A lone phenylalanine lies beside a cluster of charged side chains at this largely helical site. The target is a MerR family transcriptional regulator from Oceanidesulfovibrio, possibly just one domain of it, and the binder is a 77-residue minibinder. Every structure and binding effect here is a model's prediction, not an experimental finding.

Target: MRMSNHDSQHLPERTEFIVWTEFVERSGVPTARIGELIELGWIEPRTTEQGDYLFRVLDIVRARKLDRICRDFEISSIAGTIIMDLLDRVQEMERRIRQMERLLWDASEGTSGRP

Starting binder: SVLEIVEEIKRRGIKLTLAEVVGLYLMAILEEDDEDVIDAVAEALLEIAEESGSEDEDTRKAIELLRRILERRAAEQ

Folding the sequences together gives this model.
């Protein structure tokens, strides 16, 4: 055990954590739904020594979008998380396709004799 | 943006299936943080469905879904 890992020295300074009451207020998501998202592991707050939750500020927007989908389509949290996860994957696939198209276009630029 | 795409669909008079309506609305929710823009997408989708003449089950279901969404949104404001 001779390795000293000092990863705390390079933690992202923009990662903010907020307590339960602030997360509820800022997200506007019902507490029952927030509890379901934690139980599903879709949102993973940190737990303090006292057992209090610390939420990432970045999760505020994710929770709000999930809640809107669930309310608008009258579906469960688990169904909403499945839908959001699939949509995220579709978006990532589209981004990667556009990136590949750009690379192919660049590779053909020296021979872009488009008739 | 999704709103620009939906407005073009409306201008062209393109008929949408229920699945396409749902998919476009879900993409708006995912891509937009502004609730007013998401609501505008729902309104444009409703106009598309209403202007198609409401003859088939997909169109009827799309109208019902979008009206319920917009009514719920109005009540929450």
């Amino acid at each position: 055990m001779r390795m000293s890992n000092h990863d705390s020295q390079h933690l992202p300074e923009r990662t903010e954590f907020i307590v339960w009451t602030e997360f509820v207020e800022r997200s506007g998501v019902p507490t029952a739904r927030i509890g379901e998202l934690i139980e599903l592991g879709w949102i993973e707050p940190r737990t303090t020594e006292q057992g209090d939750y610390l939420f990432r500020v970045l999760d505020i927007v994710r929770a709000r979008k999930l809640d809107r989908i669930c309310r608008d389509f009258e579906i469960s949290s688990i169904a909403g998380t499945i839908i959001m996860d699939l949509l995220d994957r579709v978006q990532e696939m589209e981004r990667r396709i556009r990136q590949m198209e750009r690379l192919l276009w660049d590779a053909s630029e020296g021979t872009s004799g488009r008739p | 943006s999704v709103l620009e795409i939906v407005e073009e669909i409306k201008r062209r008079g393109i008929k949408l299936t229920l699945a396409e309506v749902v998919g476009l609305y879900l993409m708006a929710i995912l891509e937009e943080d502004d609730e007013d823009v998401i609501d505008a997408v729902a309104e444009a989708l409703l106009e598309i469905a209403e202007e198609s003449g409401s003859e088939d089950e997909d169109t009827r279901k799309a109208i019902e879904l979008l009206r319920r969404i917009l009514e719920r949104r109005a009540a929450e404001q």

That phenylalanine is target F73, and binder V22, Y25, L26 and L65 gather around it. Mutations are always in the binder, and each variant is compared with the parent, the best design so far.

## Positions 38 and 68

Q: Binder I38 rests against target R68, and binder R68 forms a salt bridge with target E74. Where does I38H+R68F stand relative to the parent?

A: Behind it in predicted binding. H38 hardly reaches target R68, and F68 meets target E74 without pairing charges. Either loss could be responsible.

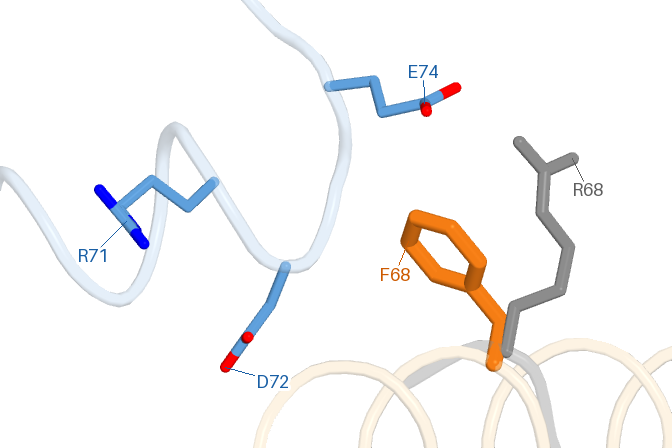
R68F near target R71, D72 and E74, with the old side chain gray, the new one orange and target residues blue. Throughout, dashed lines are the polar contacts of just the one model drawn; the description keeps to bonds found in a majority of the models.

## Position 35

Q: Binder E35, in helix 3, pairs with target R68. E35D: keep or toss?

A: Keep; predicted binding improves, and this becomes the parent. D35 bridges to both target R64 and R68. The shorter acid may place its charge better, although the R64 bridge does not persist in later models.

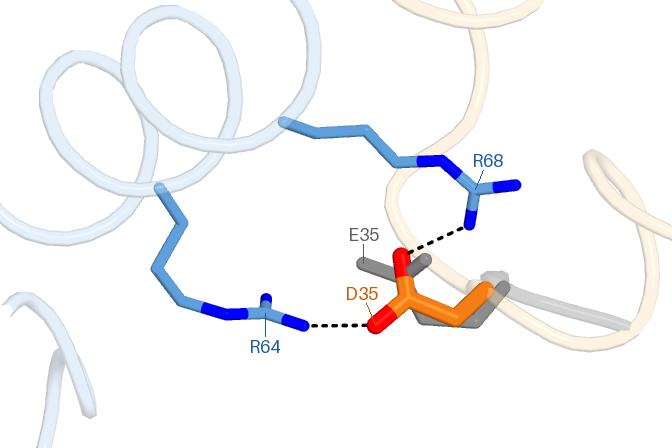
E35D with target R64 and R68.

## Position 30

Q: Binder L30, in helix 2, touches target L87 and Q91, and makes a backbone hydrogen bond with target K65. Is L30Y expected to keep, gain or lose binding?

A: Likely to gain, so it is carried forward. Y30 retains those contacts, reaches target M84 and D88, and hydrogen-bonds to D88 and Q91. A ring tipped with a hydroxyl seems to suit this partly greasy, partly polar patch.

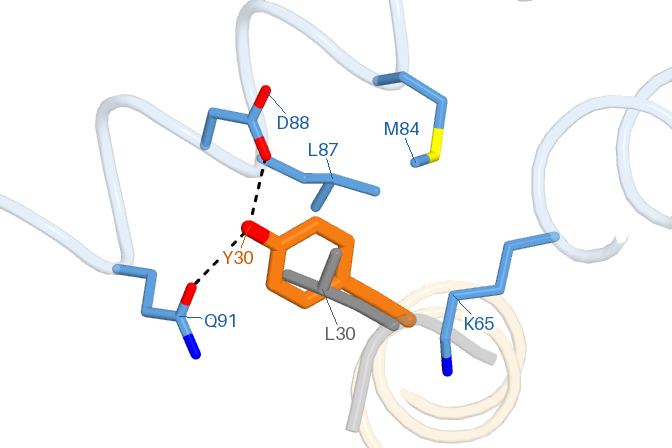
L30Y with target K65, M84, L87, D88 and Q91.

## Position 22

Q: Binder V22 lies against target F73. Does V22I improve, impair or maintain binding?

A: It likely maintains it, and the parent stays. I22 touches the same ring, and its extra carbon finds no new partner.

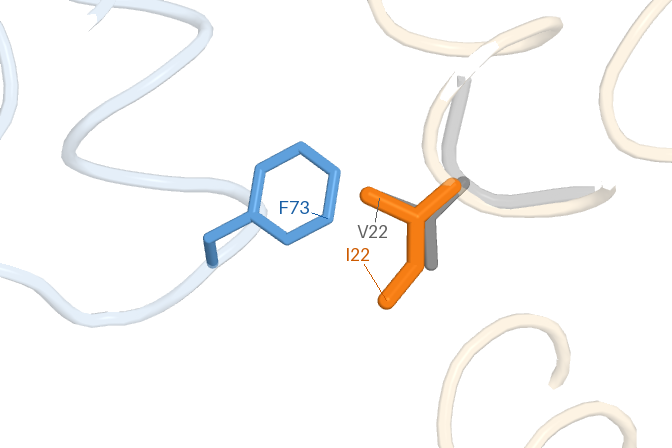
V22I with target F73.

## Position 68

Q: Binder R68, in helix 4, pairs with target E74. Would R68I strengthen the grip?

A: No, predicted binding stays roughly where it was. I68 has no lasting target contact, but binder R72 shifts from target D72 to E74, perhaps compensating.

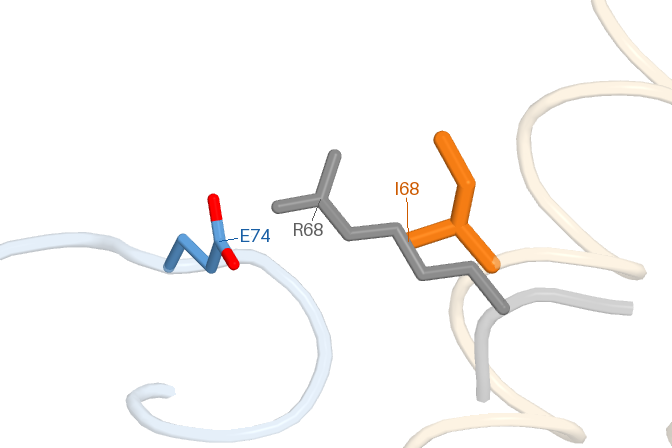
R68I with target E74.

## Position 69

Q: Binder I69, in helix 4, leans on target D72. Where does I69Q stand against the parent?

A: Far behind, by prediction. Q69 still touches target D72, so the contacts do not explain the drop. Possibly a polar group disturbs the nonpolar packing that holds this helix in place.

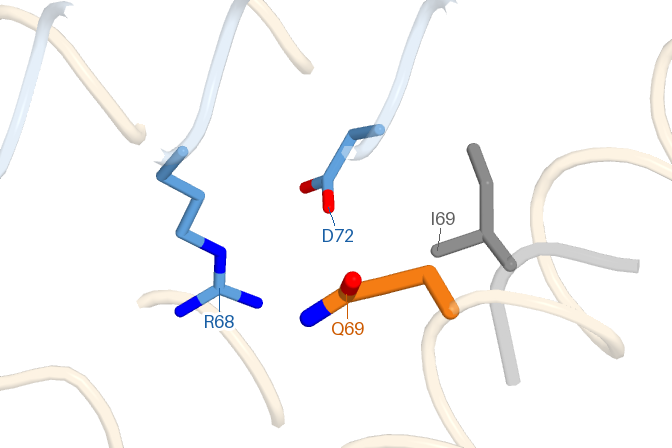
I69Q with target R68 and D72.

## Positions 26 and 29

Q: Binder L26 touches target I69, F73 and I83, while binder I29 touches target K65, R68 and I69. L26M+I29E: keep or toss?

A: Toss; predicted binding worsens sharply. M26 loses target I69. E29 pairs with target R68 but approaches the like-charged D72, and binder Y25 and D39 lose their bonds to that arginine. The new acid may disrupt an existing network, though neither mutation is tested alone.

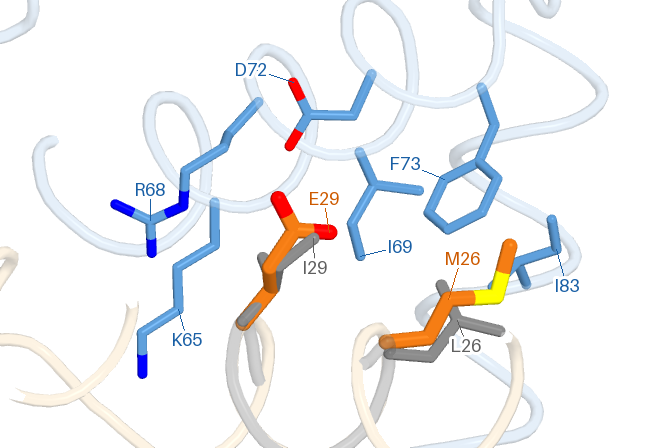
L26M+I29E with target K65, R68, I69, D72, F73 and I83.

## Position 76

Q: Binder E76, near the chain's end, pairs with target R71. Should E76M keep, gain or lose binding?

A: Likely to keep it, leaving the parent in place. M76 holds no persistent contact, and binder R72 picks up target E74. The lost bridge probably contributes little.

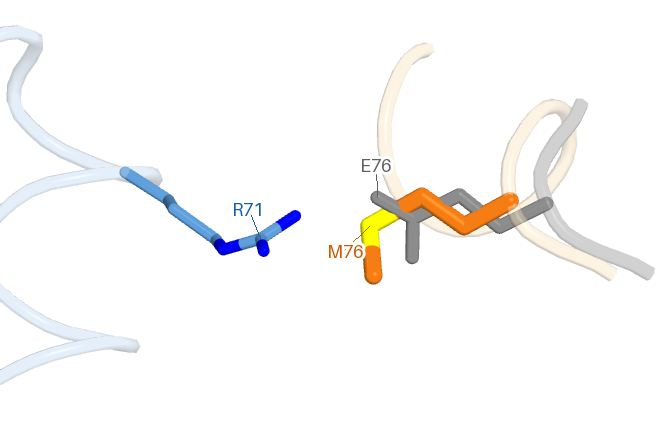
E76M with target R71.

## Position 26

Q: Binder L26 nestles among target I69, F73 and I83. Does L26E improve, impair or maintain binding?

A: It likely impairs it severely. E26 retains only target F73, and binder I29 and E32 lose their backbone hydrogen bonds with target K65. Taking a charge out of water and into a greasy patch is probably costly.

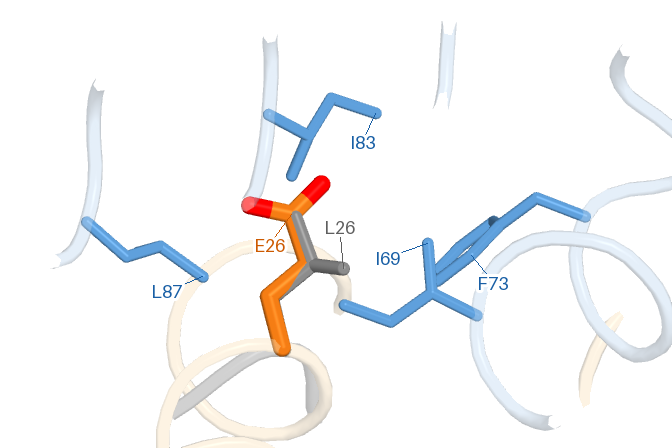
L26E with target I69, F73, I83 and L87.

## Positions 30 and 38

Q: Binder Y30 spans target M84, L87, D88 and Q91, and binder I38 touches target R68. Would Y30E+I38V strengthen the grip?

A: No, the modelled grip is much weaker. V38 still meets target R68, while E30 loses target M84 and sets its charge near target D88. Repulsion and lost packing are plausible causes, but the valine may share the blame.

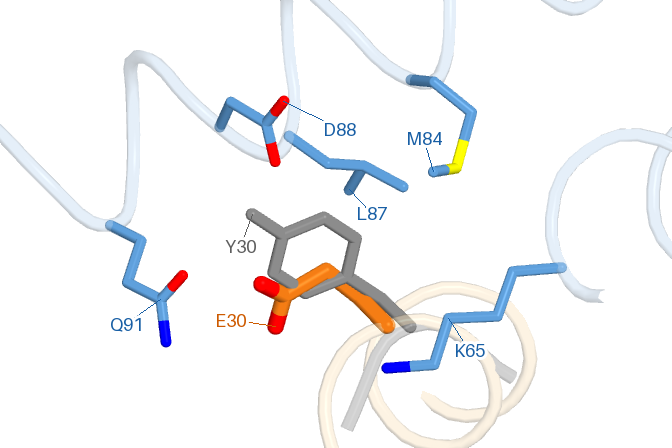
Y30E with target K65, M84, L87, D88 and Q91.

## Position 35 again

Q: Binder D35 forms a salt bridge with target R68. Where does D35R stand relative to the parent?

A: Behind it in computed binding. R35 only grazes target R68, and binder Y25 loses its hydrogen bond there. This positive patch apparently prefers an acid opposite it.

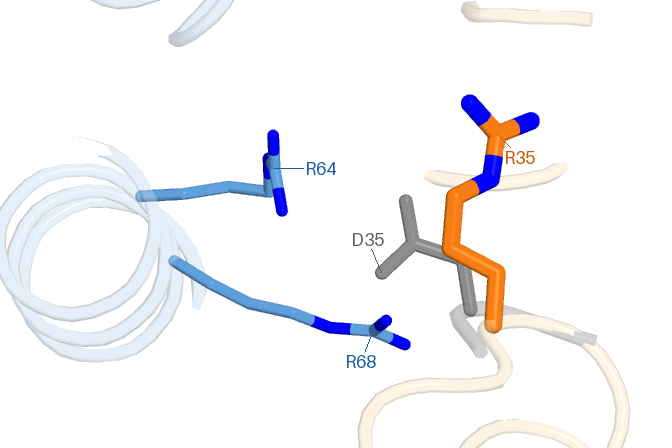
D35R with target R64 and R68.

## Position 73

Q: Binder R73 touches target R68 and sits near target R71, both positive like itself. R73K: keep or toss?

A: Either; predicted binding is about unchanged, and the parent stays. K73 makes no stable contact, so lost packing and eased repulsion may cancel.

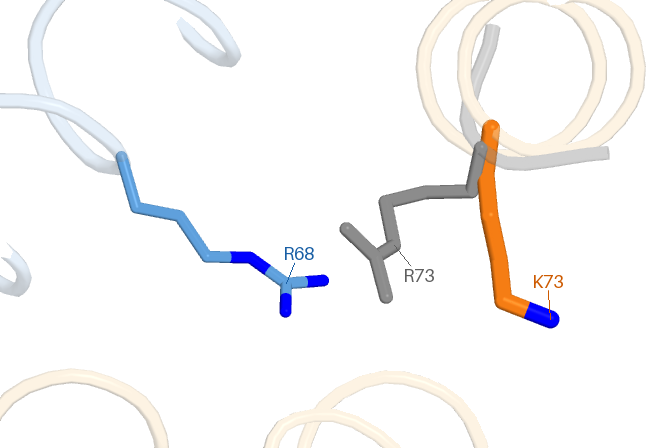
R73K with target R68.

## Position 30 again

Q: Binder Y30 covers target M84 and L87 and hydrogen-bonds to target D88 and Q91. Is Y30I expected to keep, gain or lose binding?

A: Likely to lose. I30 holds the two nonpolar partners but neither polar one, suggesting that tyrosine's reach and hydroxyl matter.

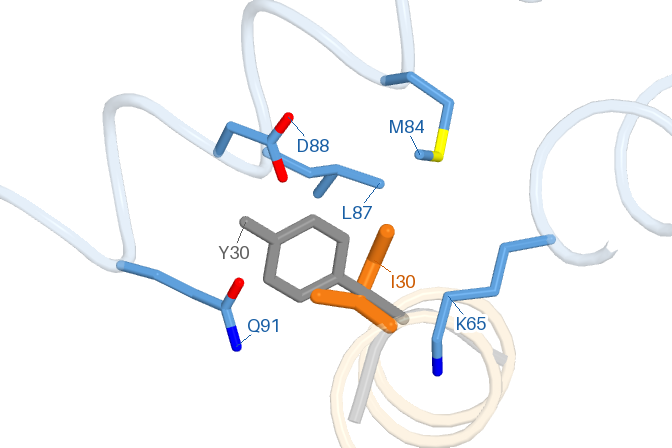
Y30I with target K65, M84, L87, D88 and Q91.

## Position 69 again

Q: Binder I69 rests on the acidic target D72. Does I69K improve, impair or maintain binding?

A: It likely impairs it greatly. K69 touches target D72 without forming a salt bridge and comes near the positive target R68, while binder R72, R73 and E76 each lose a contact. As with glutamine, a polar side chain seems to fit poorly here.

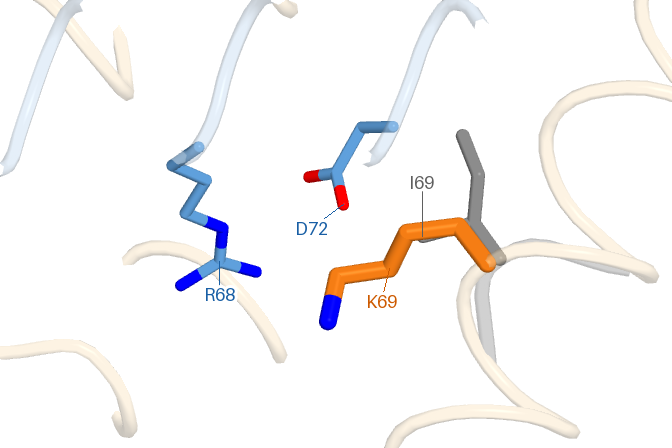
I69K with target R68 and D72.

## Positions 31 and 32

Q: Binder E31, ending helix 2, brushes target K65, and binder E32, in the following loop, makes a backbone hydrogen bond with it. Would E31H+E32H strengthen the grip?

A: Yes, predicted binding strengthens, and both mutations enter the parent. H32 keeps the backbone bond, and H31 only skims target K65 and Q91. These contacts explain little, and neither histidine can be credited alone.

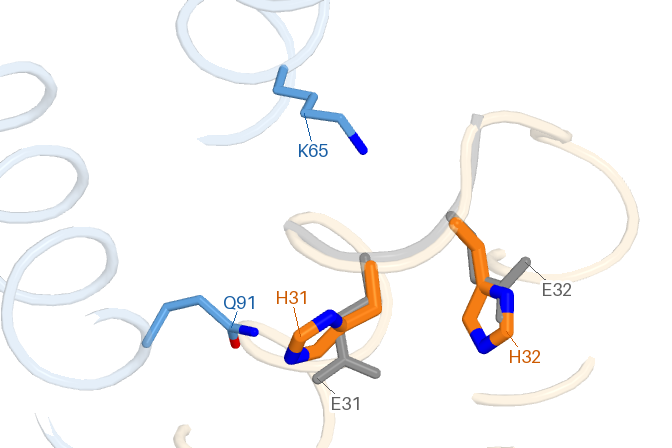
E31H+E32H with target K65 and Q91.

## Positions 69 and 72

Q: Binder I69 touches target D72, while binder R72 pairs with target E74 and hydrogen-bonds to the backbone of target R71. Where does I69V+R72H stand?

A: Behind the parent, as modelled. V69 still touches target D72, but H72 loses both bonds and scarcely reaches target E74. The missing arginine or the smaller residue at 69 could account for it.

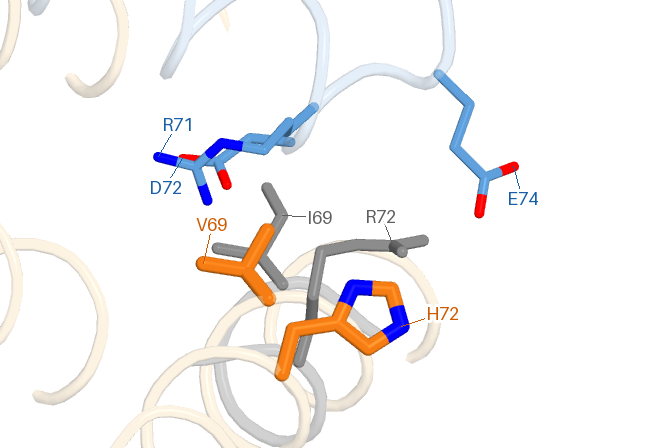
I69V+R72H with target R71, D72 and E74.

## Position 68 again

Q: Binder R68 bridges to target E74. R68Q: keep or toss?

A: Either; predicted binding barely moves, and the parent stays. Q68 has no lasting contact. Together with R68I, this suggests that the bridge is dispensable and that its loss alone does not explain I38H+R68F.

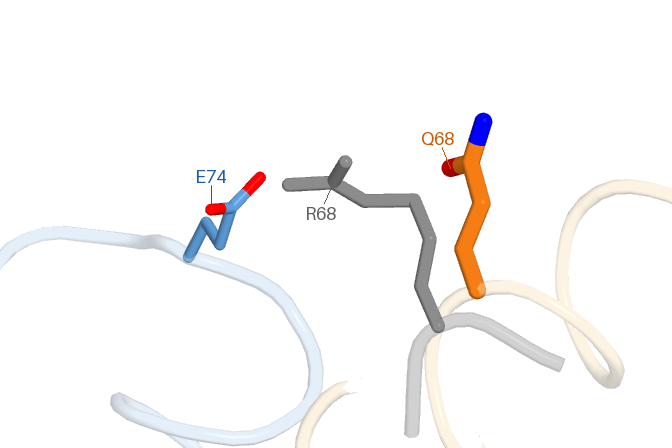
R68Q with target E74.

## What the target wants

The best design carries L30Y+E31H+E32H+E35D. It is predicted to bind far better than the start, with a confidently modelled interface.

Final binder: SVLEIVEEIKRRGIKLTLAEVVGLYLMAIYHHDDDDVIDAVAEALLEIAEESGSEDEDTRKAIELLRRILERRAAEQ

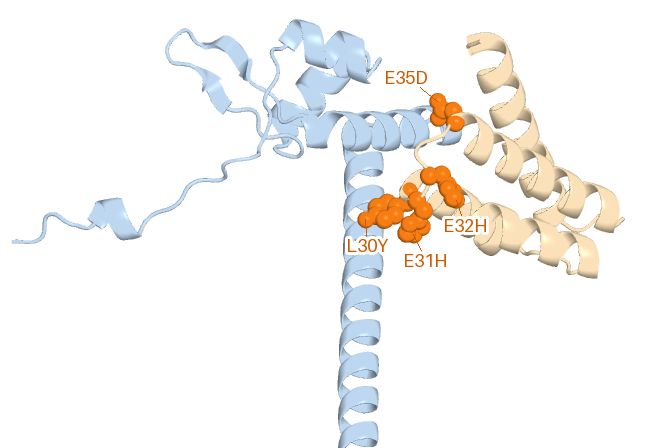
The final complex, with the target pale blue, the binder pale orange and side chains that differ from the start as orange spheres.

The predictions favor a nonpolar center on binder helix 2: leucine at 26 against target I69, F73 and I83, valine or isoleucine at 22, and the original Y25 and I29 alongside. Binder position 30 does best with tyrosine, which covers target M84 and L87 and reaches D88.

Around that center, they favor acids facing the target's positive residues, especially binder D35 opposite target R68; binder D33 and D39 also form bridges but are never varied. The histidine pair at binder 31 and 32 helps for unclear reasons. Binder I69 is best retained, as are I38 and R72 on less direct evidence, while binder positions 68, 73 and 76 tolerate the single mutations tried.

The models disfavor an acid at binder 26, and probably at 29 and 30, a positive charge at 35, and polar or charged side chains at 69.